Changes to a minibinder against a gamma-glutamylcyclotransferase AIG2-like protein

The target is a gamma-glutamylcyclotransferase AIG2-like domain-containing protein from Paenibacillaceae.

Target sequence: MPAWRRSGSGRSSWDDSNRFGSGWCLGCRAEVHMSRVQEQIWLFVYGSLQPGERNYGAVSGWVQEAVPGIVRGRLVDAANGAYPALVRVPREYDIELNEAKTQGWWLRIDRDGLESADRLEEFSGVEELNDYERIWTVDLQDLSQAGWIYVWPNERGCPYLHSTKWPPS

Starting binder sequence: QLSPEEKLETFFDLVDLLNEFGKEVAKNPNEEGAERMKRMIDEAGLTEVMKEVSSRNLDQILREGEIQRARQQ

This is the structural model for those sequences.
């Protein structure tokens, strides 16, 4: 993978020479806010948040890059065809691992984009209240590609899809 | 040398460990947590795999845990 995607980590030094920094007023709050906007986050989407699907608008304003990808997990039909959920296959079922893969898209977004997706997927960080869980994972074909994904802890009684992508077609 | 499949499985062992650590950070801040995580990675035999994972990925997991803890407070 190109190293240019990882080049931002070396800029942690403070600037001791800046004696005439912005005056202590509302502008200082703007500078803190701007530093958060530069955060680069990858989110894997495989259902209604995909480019061209009905909920893409919930994140599209923050998407800077979209790349096809594939992750570990199987799809279930969570809502009679309306949207899927990805279920991570438990490790004790290793025989299914070669068959448990899902095609989708890696979206490069910022924190605001991720917060918008969290609201749609009802992820709050409180395990008992989450509809989808958000976990970190890697691409099956490019291990340097990693980021966040929304999953279910189990199939919740829903039928598995026979396709590695959604919508099936 | 590990086969491609064995390497992938080892990567997912690390993925699982990092997700568990992120949940721990979200519940209970611990400044020793990073050192504990490095020790757990080494004891599990995952140090070489960890060298292939960008440090940015670990930073994102730690950052996320801190954000989620702040949301719960």
């Amino acid at each position: 993978m190109p190293a240019w995607r990882r080049s931002g980590s070396g800029r942690s030094s403070w600037d001791d020479s800046n004696r005439f920094g912005s005056g202590w007023c509302l502008g200082c709050r703007a500078e803190v806010h701007m530093s958060r906007v530069q955060e680069q986050i990858w989110l894997f989407v495989y259902g209604s948040l995909q480019p061209g699907e009905r909920n893409y608008g919930a994140v599209s304003g923050w998407v800077q890059e979209a790349v096809p990808g594939i992750v570990r997990g199987r799809l279930v039909d969570a809502a009679n065809g309306a949207y899927p959920a990805l279920v991570r296959v438990p490790r004790e079922y290793d025989i299914e691992l070669n068959e448990a893969k899902t095609q989708g898209w890696w979206l490069r977004i910022d924190r605001d984009g991720l917060e918008s997706a969290d609201r749609l997927e009802e992820f709050s960080g409180v395990e008992e209240l989450n509809d989808y869980e958000r976990i970190w994972t890697v691409d099956l074909q490019d291990l340097s590609q990693a980021g966040w994904i929304y999953v279910w802890p189990n199939e919740r009684g829903c039928p598995y899809l026979h396709s590695t992508k959604w919508p099936p077609s | 040398q590990l086969s491609p499949e064995e390497k992938l499985e080892t990567f997912f062992d690390l993925v699982d460990l990092l997700n568990e650590f992120g949940k721990e950070v979200a519940k209970n801040p611990n400044e020793e947590g990073a050192e504990r995580m490095k020790r757990m990675i080494d004891e599990a035999g995952l140090t070489e795999v960890m060298k292939e994972v960008s440090s940015r990925n670990l930073d994102q997991i730690l950052r996320e845990g801190e954000i989620q803890r702040a949301r719960q407070q």

All structures and binding outcomes here are computed predictions, not measurements.

Trial 1 alters the binder by I61L and E64A. Its predicted grip on the target is greatly loosened. In the starting design, which is the first reference, both residues lie on helix 3. I61 rests against the target's W136 and W148, while E64 touches W148 and forms salt bridges with the target's R111 and R134. The variant has no reliable pose. Alanine cannot pair with arginine, a likely cost, though the differently branched leucine may also fit the tryptophans poorly.

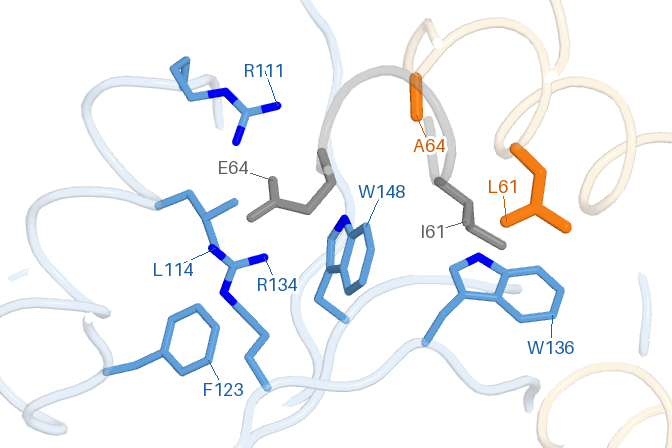
E64A and I61L laid onto the earlier pose near target R111, R134, W136 and W148, with old side chains gray, new ones orange and target residues blue. Throughout, dashed lines are the polar contacts of just the one model drawn; the text goes by what most predictions agree on, which may be fewer bonds.

Trial 2 enters V15P and N19L, and the verdict is a strong predicted destabilization of binding. On binder helix 1, V15 lies against the target's W136, T137 and V138, and N19 contacts I135 and W136, hydrogen bonding to the backbone of the latter. The variant cannot be placed with confidence. Proline tends to disrupt a helix and leucine's side chain cannot hydrogen bond, so either could be responsible.

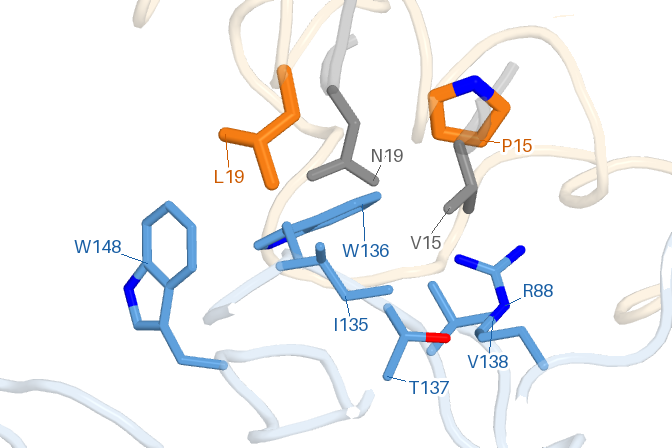
V15P and N19L laid onto the earlier pose, with target I135, W136, T137 and V138.

Trial 3 concerns E9L with I61V, which weakens predicted affinity. On helix 1, E9 sits near the target's like-charged D94, and its replacement only grazes target R91. The shorter V61 keeps target W136 but no longer reaches W148. The pose shifts, binder F12 loses target V138, and binder R71 comes near the similarly positive target R111. These costs seem to outweigh any relief from removing the acid, and the starting design remains the reference.

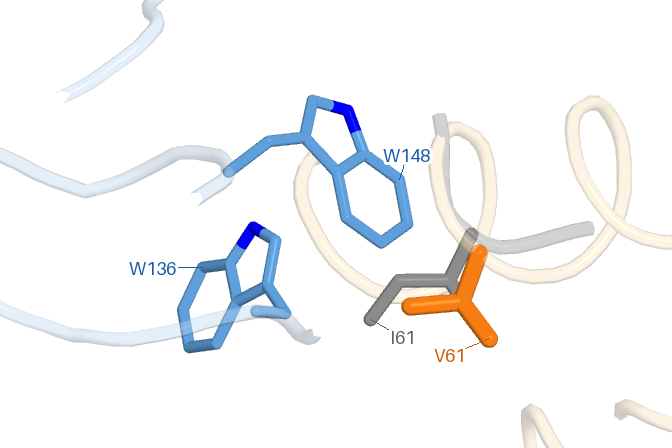
I61V beside target W136 and W148.

In trial 4, the binder carrying D16N and R56E is computed to bind far less favorably than the reference. D16, on helix 1, forms a salt bridge with the target's R88, whereas R56, on helix 3, only brushes the target's Q40. No dependable pose emerges. Asparagine gives up the charge that suits R88, but the charge reversal at 56 could matter too.

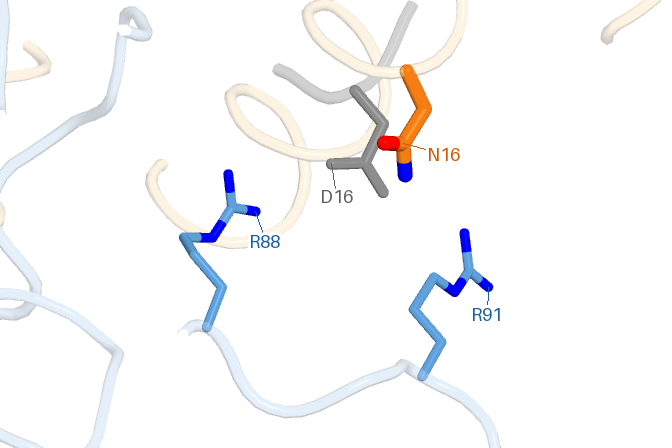
D16N laid onto the earlier pose, with target R88 and R91.

Trial 5, the K7R and Q72R variant, looks in the prediction like a better binder than the reference. Neither original residue holds a steady contact. Now R7 on helix 1 lies against the target's L143, and the binder's R72, in the loop after helix 3, lies against the target's V126. Arginine's long side chain and flat tip can cover nonpolar surface, which may extend the interface at its edges. Both changes pass into the new reference.

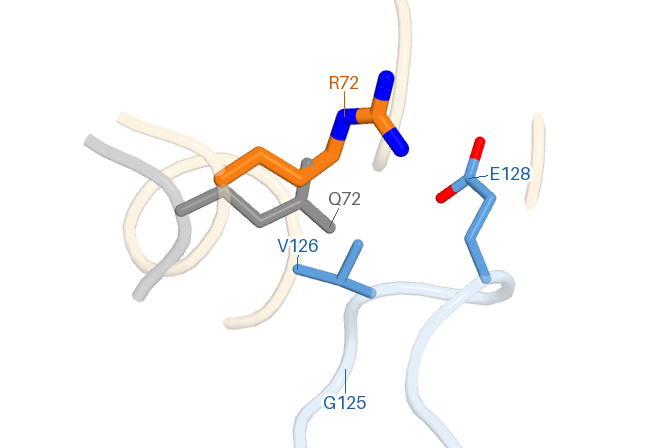
Q72R with target G125, V126 and E128.

For trial 6, with F11V, V15N and R71L, predicted affinity is much lower. In the reference, F11 on helix 1 covers the target's V138 and L143, and V15 lies along W136, T137 and V138. Binder R71, on helix 3, is close to the like-charged target R134. The variant's placement is uncertain. Shrinking one nonpolar side chain and making another polar probably weakens the packing around V138, and any benefit from R71L is hidden.

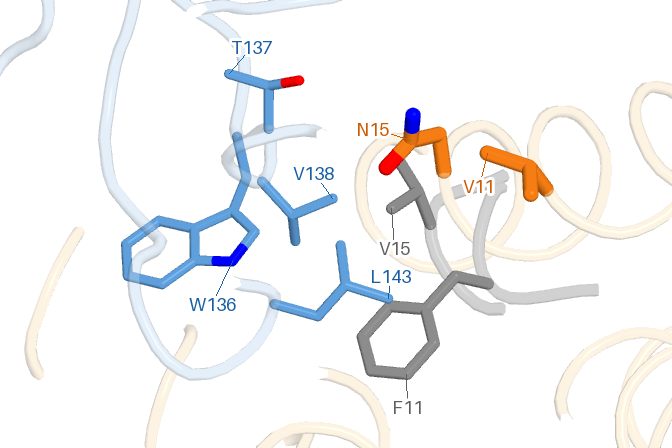
V15N and F11V with target W136, T137, V138 and L143.

Trial 7 alters the binder by R56E and E64D, and its modelled hold on the target slackens sharply. No trustworthy pose remains. Aspartate keeps the charge of E64 but is a carbon shorter, and may not reach the target's R111 and R134 while resting on W148. Yet R56E also appears in trial 4, so it could be the cause despite the faint contact of R56 with target Q40.

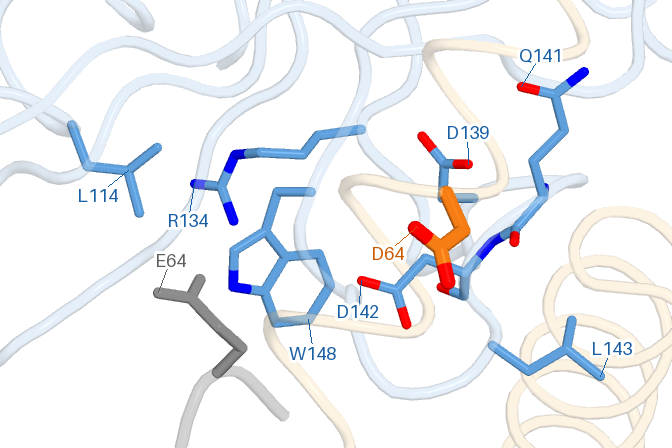
E64D laid onto the earlier pose, with target residues including L114, R134 and W148.

Trial 8 enters F12V, R56M and R63K, with a verdict of strongly destabilizing for predicted binding. F12, on helix 1, lies against the target's R72, V138 and L140. R63, on helix 3, pairs with target E39 while sitting near target R111. The variant finds no convincing pose. Lysine preserves the charge, but valine may be too short to fill the site at 12. R56 is again replaced in a much poorer variant, which its light touch on Q40 does not explain.

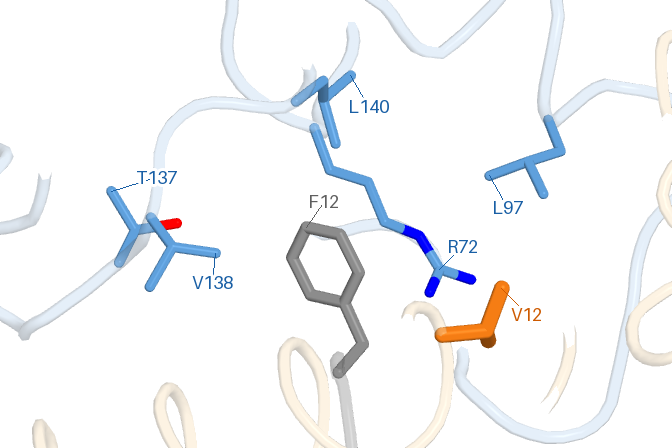
F12V with target R72, L97, T137, V138 and L140.

Trial 9 concerns L18R with N57Y, which greatly weakens predicted affinity. L18 on helix 1 and N57 on helix 3 both lie against the target's W136, and the variant has no well-defined pose. Two larger side chains, one of them charged, may crowd this tryptophan. The reference stays that of trial 5.

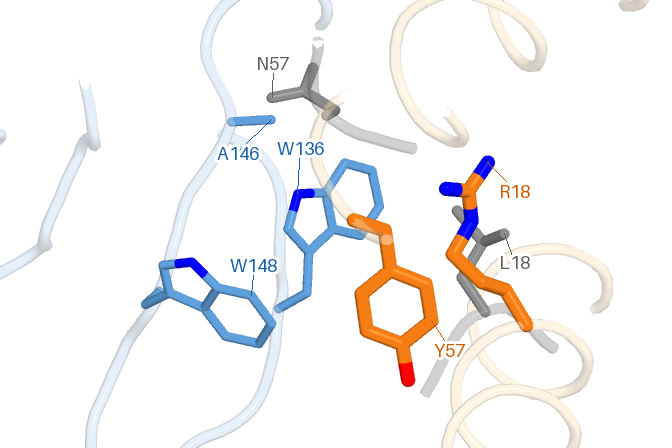
L18R and N57Y laid onto the earlier pose, with target W136, A146 and W148.

In trial 10, the binder carrying F11H and I67R is computed to bind more favorably than the reference. H11 keeps a ring against the target's L143 but lets go of V138. On helix 3, I67 only skims the target's R111, whereas R67 lies against it, despite their like charges, and forms a salt bridge with target E39. Binder Q60 gains contact with target W136 as binder V15, L18 and V53 lose it. The new salt bridge is a plausible source of the gain, though neither change is tested alone. Both are carried forward.

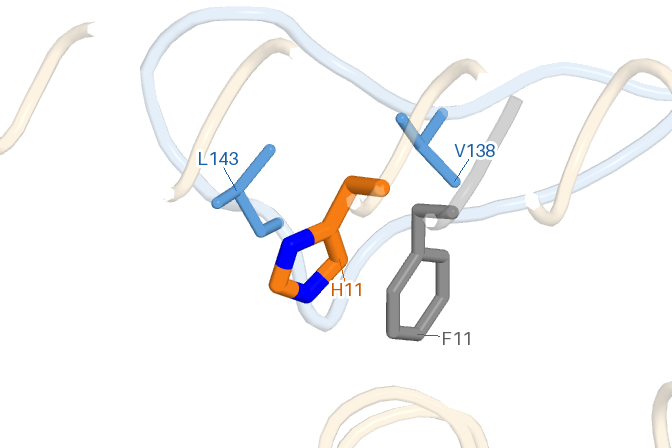
F11H with target V138 and L143.

Trial 11, the F12D and E52Q variant, looks like a far worse binder in the prediction. F12 now spans the target's R72, R88, V138 and L140. D12 forms a salt bridge with target R72 and touches R91, but leaves the nonpolar pair. On helix 3, E52 grazes target S144, while Q52 rests on L143. The pose shifts: binder H11 moves from L143 to V138 and L140, hydrogen bonding to the V138 backbone, binder L8 loses L140, and binder E9 loses its salt bridge with target R72. Pairing with an arginine apparently does not make up for the lost packing.

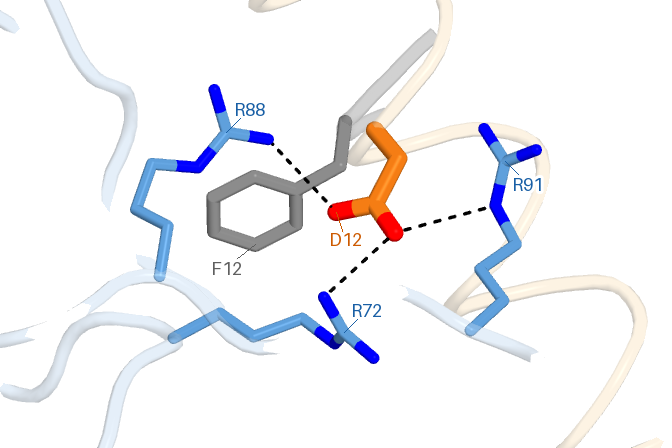
F12D with target R72, R88 and R91, the old binder laid onto the new pose.

For trial 12, with F12L, M40R and S54Y, predicted affinity is higher. L12 makes only light contact with the target's R72, V138 and L140. Position 40, on helix 2, has no steady contact before or after. On helix 3, Y54 just reaches target V138, where serine had no lasting contact. Nearby, binder M50 settles against target L143 and S144, and binder V53 against S144. The gain may come from this closer seating of helix 3, with leucine an adequate nonpolar substitute at 12. All three changes join the reference.

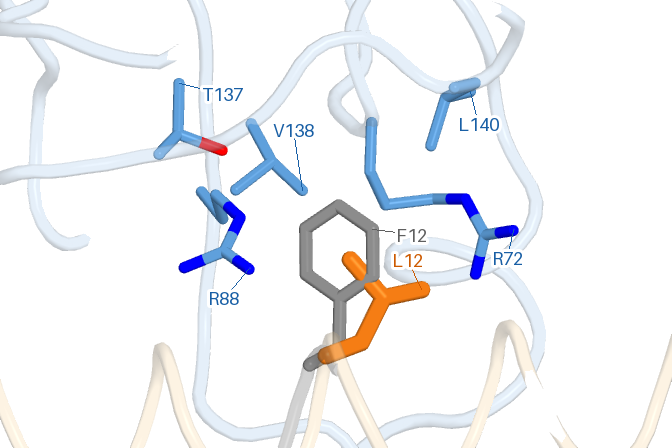
F12L with target R72, R88, T137, V138 and L140.

Trial 13 alters the binder by V15I and Q68E, and its predicted grip is loosened. I15 touches the target's W136, T137 and V138, where V15 touches only V138. On helix 3, however, E68 loses the contact that Q68 has with target G125. The salt bridge from binder K27 to target E127 also goes, as does the hydrogen bond from binder R71 to the backbone of target S124. An added acid may be unwelcome near E127, or the larger isoleucine may nudge the binder away from that region.

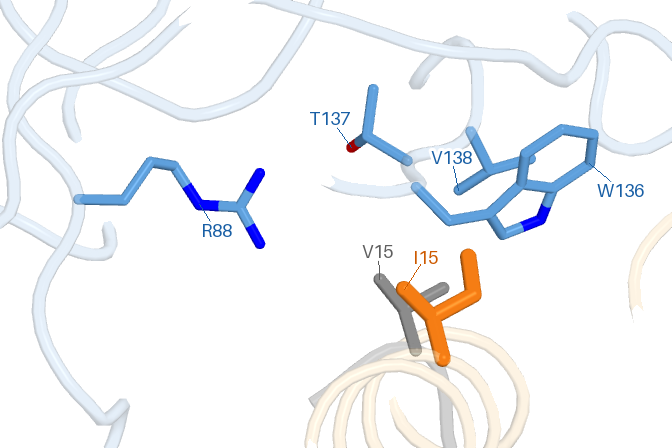
V15I with target R88, W136, T137 and V138.

Trial 14 enters L12E, V53I and Y54I, and the verdict is a large predicted loss of binding. In the reference, L12 lightly meets the target's R72, V138 and L140, V53 rests on S144, and Y54 brushes V138. The variant yields no credible pose. As in trial 11, an acid at 12 accompanies a steep decline, suggesting that the site needs nonpolar bulk despite the nearby arginines. The two isoleucines may also disturb the seating of helix 3.

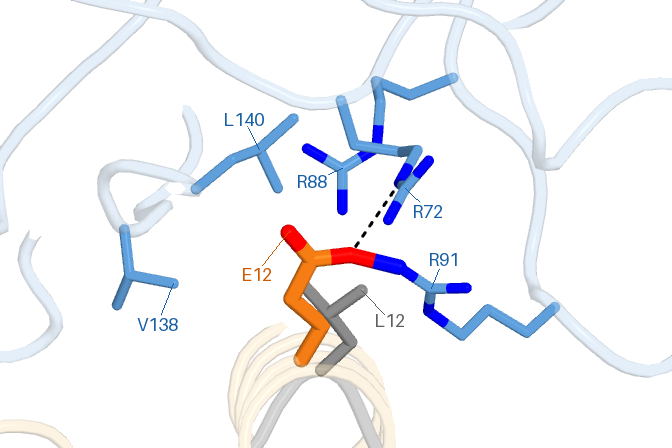
L12E with target R72, R88, R91, V138 and L140.

Trial 15 concerns E66L, which improves predicted affinity. Neither glutamate nor leucine at this helix 3 position contacts the target steadily. The pose shifts and binder I61 picks up target W148, while binder N19 loses target I135, K27 loses E127 and Q68 loses G125. The change acts alone, but the contacts do not clearly explain its benefit. Leucine may act indirectly, by favoring the helix or removing a charge. It is kept.

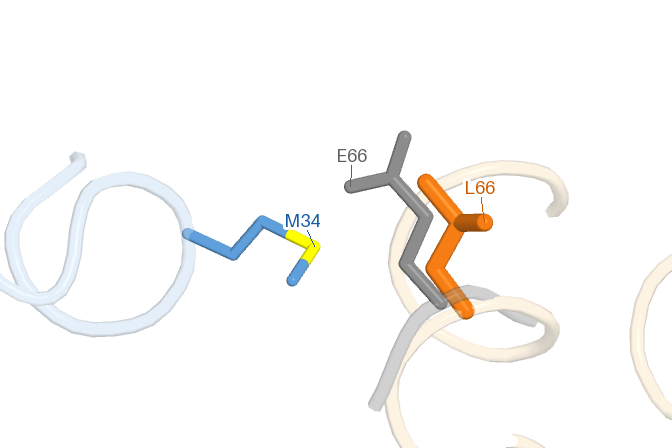
E66L with target M34, the old binder laid onto the new pose.

The best design is that of trial 15, carrying K7R, F11H, F12L, M40R, S54Y, E66L, I67R and Q72R. It is predicted to bind far better than the start, with a confidently modelled interface.

Final binder sequence: QLSPEERLETHLDLVDLLNEFGKEVAKNPNEEGAERMKRRIDEAGLTEVMKEVYSRNLDQILREGLRQRARRQ

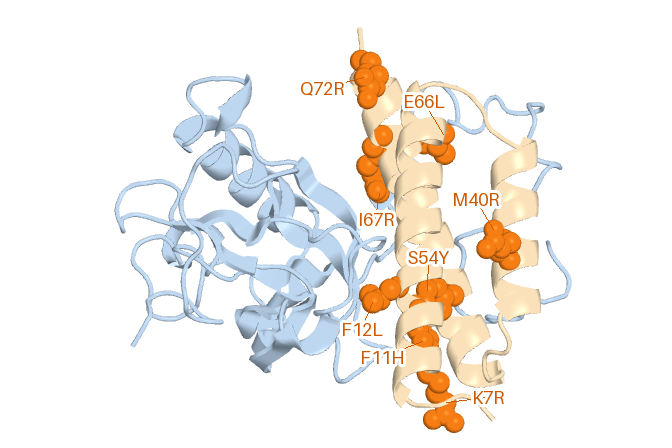
The whole final complex, with the target pale blue, the binder pale orange and side chains that differ from the start as orange spheres.

The predictions favor a binder that sets helices 1 and 3 against the target's W136, V138 and W148. Binder I61 covers both tryptophans, V15 covers V138, and N57 and Q60 flank W136. Amide side chains at 19 and 60 hydrogen bond to the target backbone at W136 and Q40. Toward the edge, binder L8 meets target L97, a ring at 11 and M50 meet L143, and M50 and V53 meet S144. Position 12 appears to want a sizeable nonpolar residue, leucine or phenylalanine, and in the final pose L12 lies against target R72 and R91.

Around this core, the predictions favor complementary charges: binder E9, D13 and D16 toward target R91, a full-length glutamate at 64 toward R111 and R134, and arginine at 67 toward E39. Leucine at 66 is also favored, without a steady contact. The predictions argue against acids or valine at 12, proline or asparagine at 15, shortening 61 or 64, crowding W136, and replacing R56. Each of these warnings comes from combined changes, so it is firmer for the combination than for any one residue.